# Interface edits in a minibinder against a bacterial HEPN domain-containing protein

Target, a bacterial HEPN domain-containing protein: MDDNDFYLNVAYALSACQIIEQELKLYITEALELARKCIGKKLPFKLSGDDYADASLERLIEGFRKLSDNDILVKDLRKFKEERNFLSHKGITHCLDYEGELFQSTAIEFQARLDAIQAEAIRLRNELHEESNKFRGILYFGDFPD

Starting binder: SKLENVIEQFEKDLKSNEKEAKKYLKQAKEENASEERVETIKRHMKRRLKLIILAFKIMLSPFQ

Predicted structure:
Amino acid sequence: MDDNDFYLNVAYALSACQIIEQELKLYITEALELARKCIGKKLPFKLSGDDYADASLERLIEGFRKLSDNDILVKDLRKFKEERNFLSHKGITHCLDYEGELFQSTAIEFQARLDAIQAEAIRLRNELHEESNKFRGILYFGDFPD
Amino acid sequence: SKLENVIEQFEKDLKSNEKEAKKYLKQAKEENASEERVETIKRHMKRRLKLIILAFKIMLSPFQ
């Protein structure tokens, strides 16, 4: 296996993790905007997606949990976070010898795990989009109190 | 093939996003929605398009 192809695939898997973070931020932004509109002037409501601009993946998932009843998706997101943490901290070094060269058999086996991370990220993105679709019509066109 | 599946999913994602955008923008026009609501819809659909393109690049990478 070409070392450059391996490192590029790691980069793509890490980029896939960024997709999930961006989708979570969008969901939280839309959900909090809906909540604010429902409250209107009855109570000051200053929570917004801006509070999550620099949030960790863990904090984003917790924000999602507080704004969704989809417990299965929360569980899947938490499992995905653990895969991202492994990739970020140990993934590449797991495949290296002490001189920094790839253990070819280990790198080839790890490729399947990288592919799984990418595929799971795409699946989770789609599910997060579908969760927001449950309320987007109301968000855009709802009749809200003053 | 796997490549064909990746391309087909990307085309589906693009069509779905375009359909959603047209639906919401048409409804905004019919309801005389504020410029703020229209711009919110446009901003959200553009962000989703960027995510669709990124997902395609990631899924396409094994075939390059």

All structures and binding outcomes here were computed, not measured.

## H44V and I58V

With H44V and I58V in place, the binder was predicted to bind worse than the starting design, which remained the current lead. H44 had hydrogen-bonded to target E30 and Y140, whereas nonpolar V44 only rested against Y140. The shorter V58 no longer reached target Q118, and binder R48 lost its salt bridge to target E23.

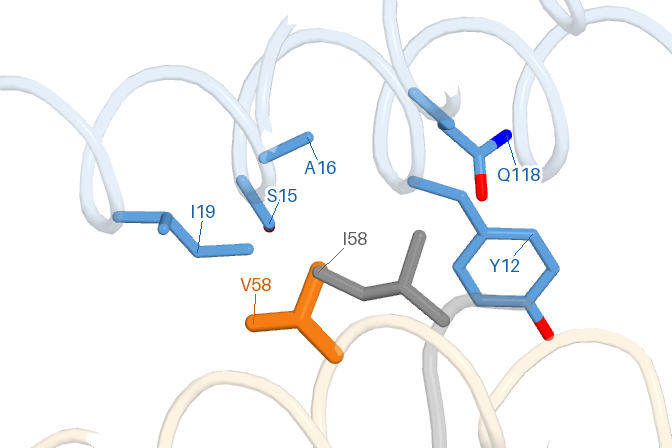
I58V beside target Y12, S15, A16, I19 and Q118, with the old side chain gray, the new one orange and the target's residues blue. In every panel, a dashed line is a polar contact in that particular model; the description keeps to bonds found in a majority of the models.

## R47F and I52E

The R47F/I52E mutant was expected to bind less avidly than the current lead. F47 still touched target L26 but could not replace arginine's hydrogen bond to the backbone of target Q22. E52 put a negative charge near target E23, a likely repulsion, and binder R48 again lost that salt bridge.

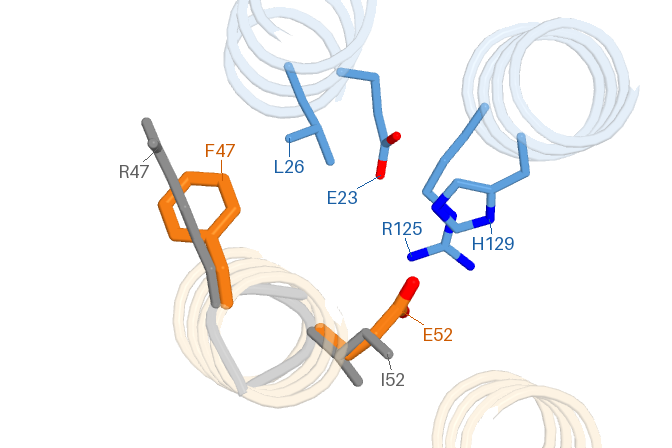
R47F and I52E near target E23, L26, R125 and H129, with the old binder overlaid on the new pose.

## A28L and I58F

As a result of A28L and I58F, predicted affinity fell sharply, and no reliable complex emerged. A28 had lain against target F141, and I58 against target S15, A16, I19 and Q118. Either larger side chain may have crowded its site.

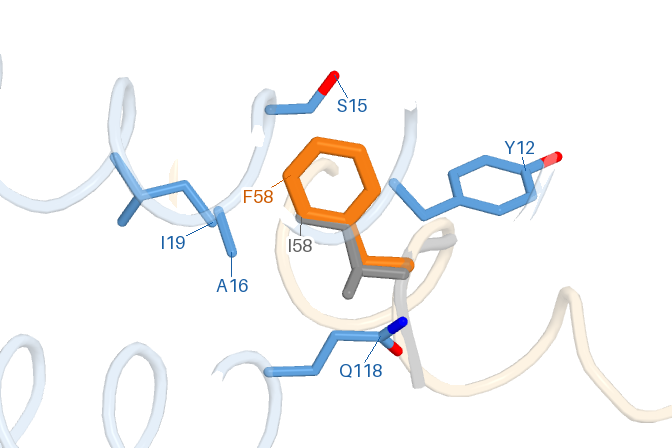
I58F overlaid on the earlier pose, near target Y12, S15, A16, I19 and Q118.

## R47K and R48Y

With R47K and R48Y in place, modelled binding was far worse, and the binder's placement was uncertain. Lysine preserved the charge at 47. Tyrosine removed it at 48, where arginine had paired with target E23 and hydrogen-bonded to target H129, making R48Y the likelier cause.

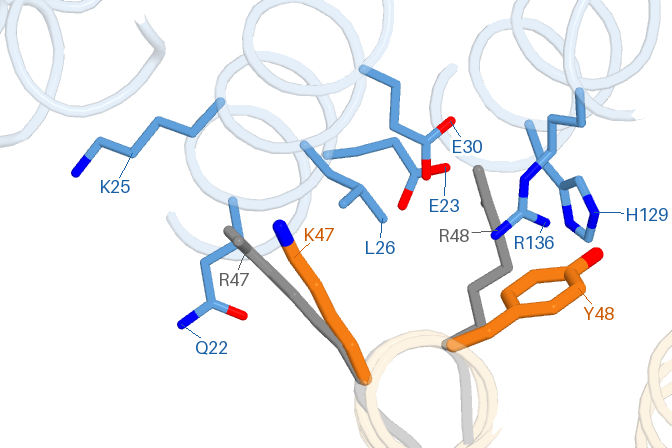
R48Y and R47K overlaid on the earlier pose, near target Q22, E23, L26 and H129.

## Q27E and H44N

The Q27E/H44N mutant was predicted to bind far less avidly than the current lead and gave no dependable pose. Q27E placed a charge where glutamine had touched target F141. H44N removed a ring that had lain against target L26, E30 and Y140.

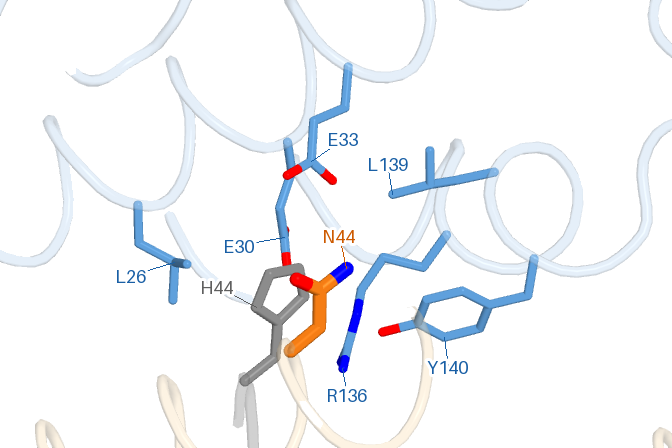
H44N near target L26, E30, E33 and Y140.

## Y24W and P62L

As a result of Y24W and P62L, predicted affinity increased, and this mutant became the current lead. In helix 1, the broader ring of W24 kept tyrosine's contacts with target Y140 and F141 and added R136 and G137. Late in helix 2, L62 met target A11 and Y12, where proline had made no lasting contact. Both plausibly buried more nonpolar surface.

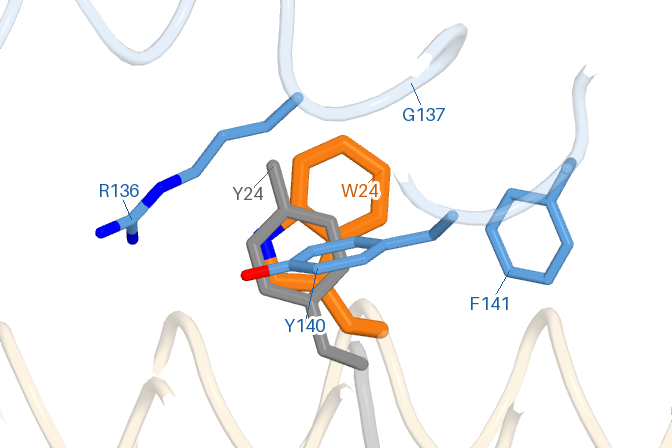
Y24W beside target R136, G137, Y140 and F141.

## K2L, L54Y and M59Q

With K2L, L54Y and M59Q in place, the binder was predicted to bind better, and all three edits were carried forward. L2 gave up lysine's hydrogen bond to target Q118 but spread from target Y12 to L8 and N9. Q59 stayed against target Y12 and I19, and its amide formed a hydrogen bond to S15 that methionine had not. Y54, like leucine, touched target Q22.

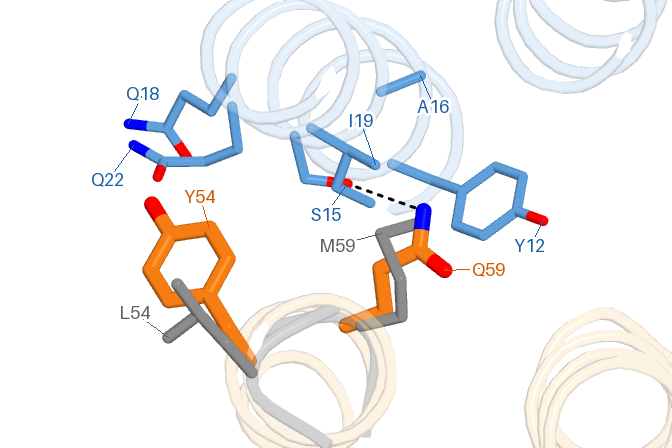
M59Q and L54Y near target Y12, S15, I19 and Q22.

## R48H, Y54T and F63V

The R48H/Y54T/F63V mutant was expected to bind far less avidly than the current lead. H48 touched target L26 but lost arginine's salt bridge to E23 and its contact with H129. The smaller T54 only grazed target Q22, and V63 lost phenylalanine's contact with target L8. These losses along helix 2 could not be separated.

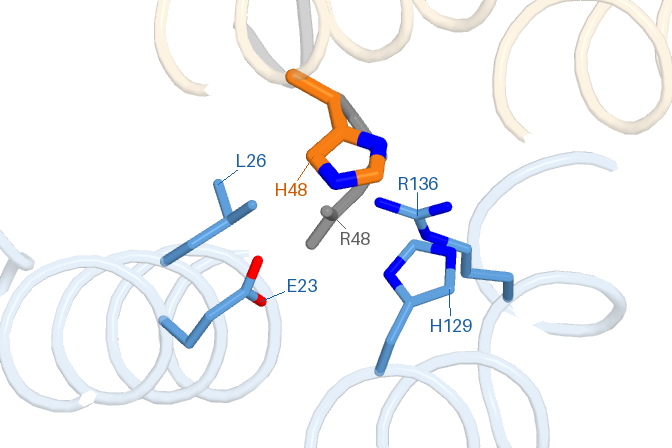
R48H near target E23, L26, H129 and R136.

## Y54L and Q59R

As a result of Y54L and Q59R, predicted affinity dropped steeply, leaving no trustworthy pose. Leucine had already sat at 54 in well-defined complexes, so Q59R was the stronger suspect. A long, charged arginine may fit poorly where glutamine had nestled against target Y12, S15 and I19.

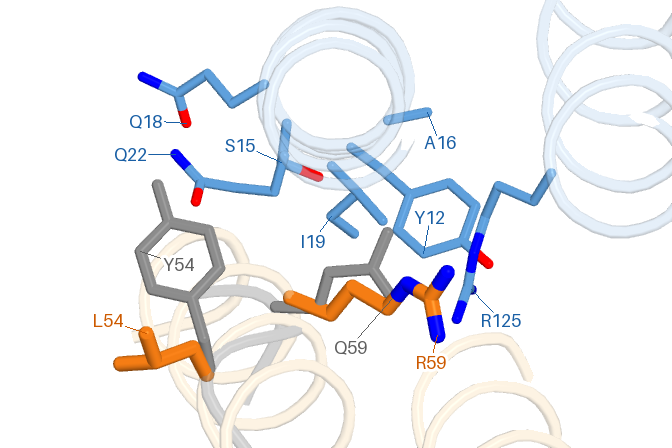
Q59R and Y54L overlaid on the earlier pose, near target Y12, S15, I19 and Q22.

## E31P and R37S

With E31P and R37S in place, modelled binding was far worse, without a credible complex. E31 had touched target F141, and proline may have distorted the end of helix 1. Serine was probably too short to replace R37's hydrogen bonds to the backbone of target Y140, F141 and G142.

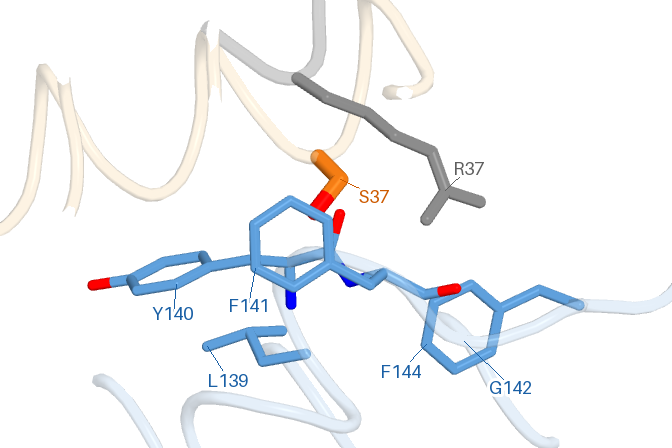
R37S overlaid on the earlier pose, near target Y140, F141 and G142.

## N5K and E31L

The N5K/E31L mutant was predicted to bind more avidly than the current lead and replaced it. Neither residue at binder position 5 engaged the target steadily. L31 touched target F141 as glutamate had, but a hydrocarbon side chain probably suited that ring better. Binder I41 also gained contact with F141.

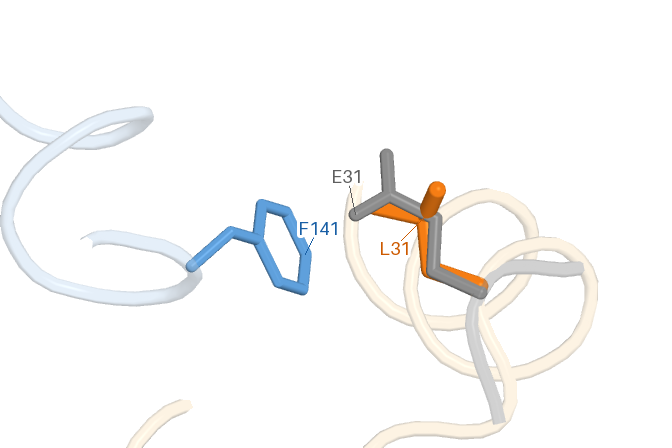
E31L beside target F141.

## Q27E and H44N

As a result of Q27E and H44N, now made in the updated lead, predicted affinity fell sharply. E27 lost contact with target F141. H44 had touched target E30, L139 and Y140 and hydrogen-bonded to E33 and Y140, while N44 bonded only to the Y140 backbone. Both edits thus reduced coverage of the target's aromatic pair.

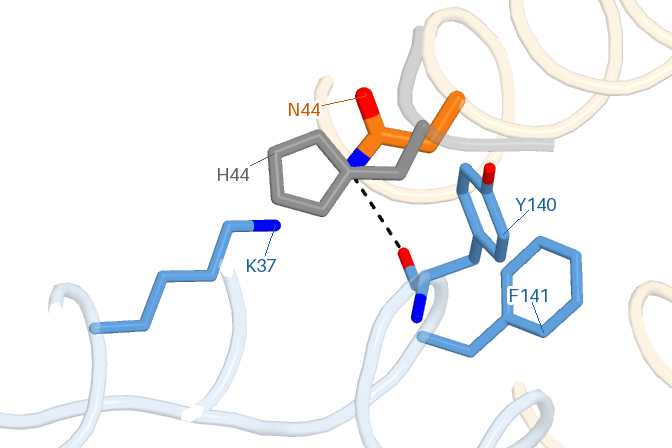
H44N near target K37, Y140 and F141, with the old binder overlaid on the new pose.

## L51A and A55V

With L51A and A55V in place, the binder was predicted to bind better and became the current lead. A51 kept leucine's contact with target Q22 but released E23 and L26. One helical turn away, V55 extended alanine's contact with target I19 to Q18 and Q22. Shifting the bulk may have seated helix 2 better, as binder R47 and R48 gained contacts with target T29 and L26, respectively.

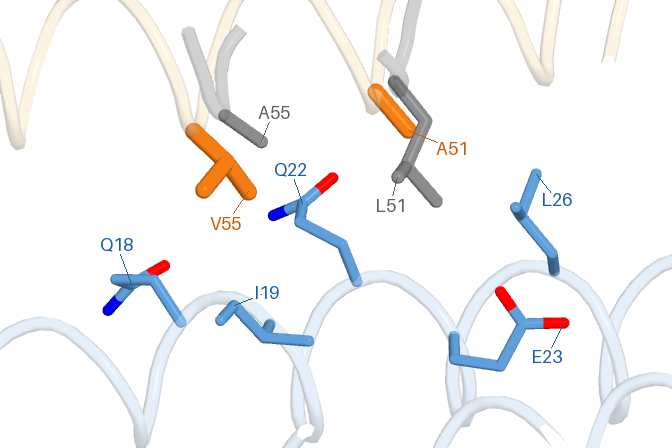
L51A and A55V near target Q18, I19, Q22, E23 and L26.

## R37Q and H44V

The R37Q/H44V mutant was expected to bind about as well as the current lead, which was retained. Q37 only brushed the target backbone that arginine had bonded to. V44 lost histidine's hydrogen bonds but still touched target E30 and Y140. New hydrogen bonds, from binder T40 to target K37 and binder R48 to target H129, may have compensated.

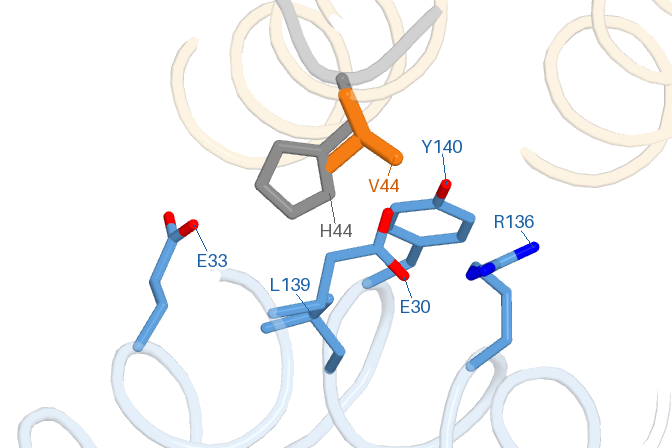
H44V near target E30, E33, L139 and Y140.

## R37Q and M45A

After R37Q and M45A, predicted affinity held, and the lead was unchanged. Q37 bonded to the backbone of target Y140 but no longer to F141 or G142. M45 had only skimmed target R136 and Y140, so alanine gave up little. Arginine at 37 appeared dispensable in this lead.

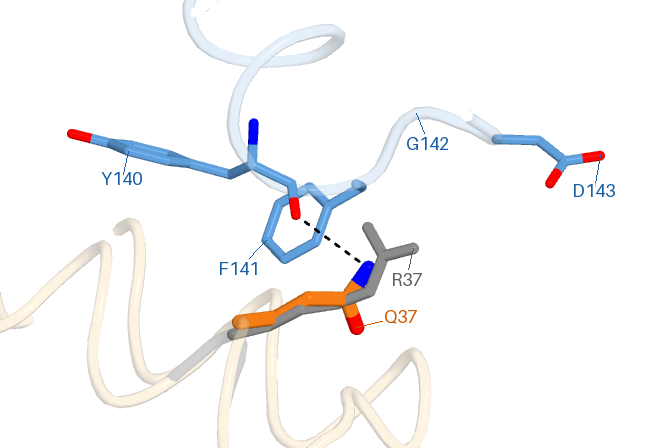
R37Q near target Y140, F141, G142 and D143.

## R47K and Y54R

With R47K and Y54R in place, modelled binding was about the same, and neither edit was kept. K47 lost arginine's salt bridge to target E33 and most of its contact with L26 and T29. R54 only grazed target Q18 and Q22. The contacts did not explain this tolerance, which nonetheless pointed further to R48Y as the cause of the earlier R47K/R48Y loss.

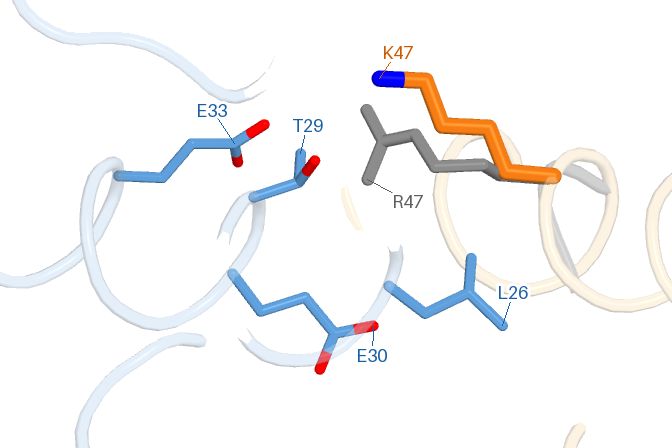
R47K near target L26, T29, E30 and E33.

## Q27K, H44V and K50N

The Q27K/H44V/K50N mutant was predicted to bind about as avidly as the current lead and was not adopted. K27, unlike E27, stayed against target F141, and position 50 made no lasting contact before or after. V44 again lost histidine's hydrogen bonds, perhaps offset by new salt bridges from binder R37 to target D143 and binder R48 to target E30.

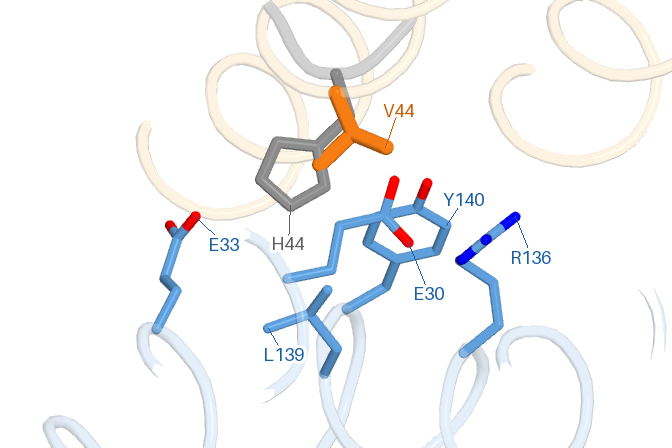
H44V near target E30, E33, L139 and Y140.

## Final design and what the predictions favor

The best design overall carried K2L, N5K, Y24W, E31L, L51A, L54Y, A55V, M59Q and P62L. It gave a confidently modelled interface and was predicted to bind far better than the start.

Final binder: SLLEKVIEQFEKDLKSNEKEAKKWLKQAKELNASEERVETIKRHMKRRLKAIIYVFKIQLSLFQ

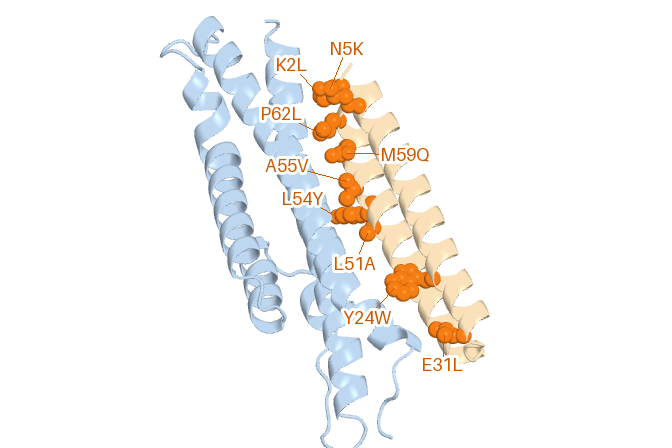
The final complex, with the target pale blue, the binder pale orange and side chains that differ from the start as orange spheres.

Because edits always came in groups, individual preferences remain inferences. The predictions favored nonpolar coverage at both ends of the site. Target Y140 and F141 were covered by binder W24, A28, L31 and I41, with uncharged Q27 alongside. Target L8, A11 and Y12 were covered by binder L2, V6, L62 and F63.

Between these patches, the predictions favored a small residue at binder position 51, valine at 55 against target Q18, I19 and Q22, and glutamine at 59 to bond with target S15. They also favored complementary charges, with binder R48 facing target E23, D13 facing target R125 and E20 facing target R136. In the final design, binder positions 37, 44, 47 and 54 tolerated some substitutions without predicted gain.

The predictions argued against replacing binder R48, adding an acid near target E23, or combining E27 with N44. They also disfavored mutants carrying proline at 31, arginine at 59, or added bulk at 28 and 58.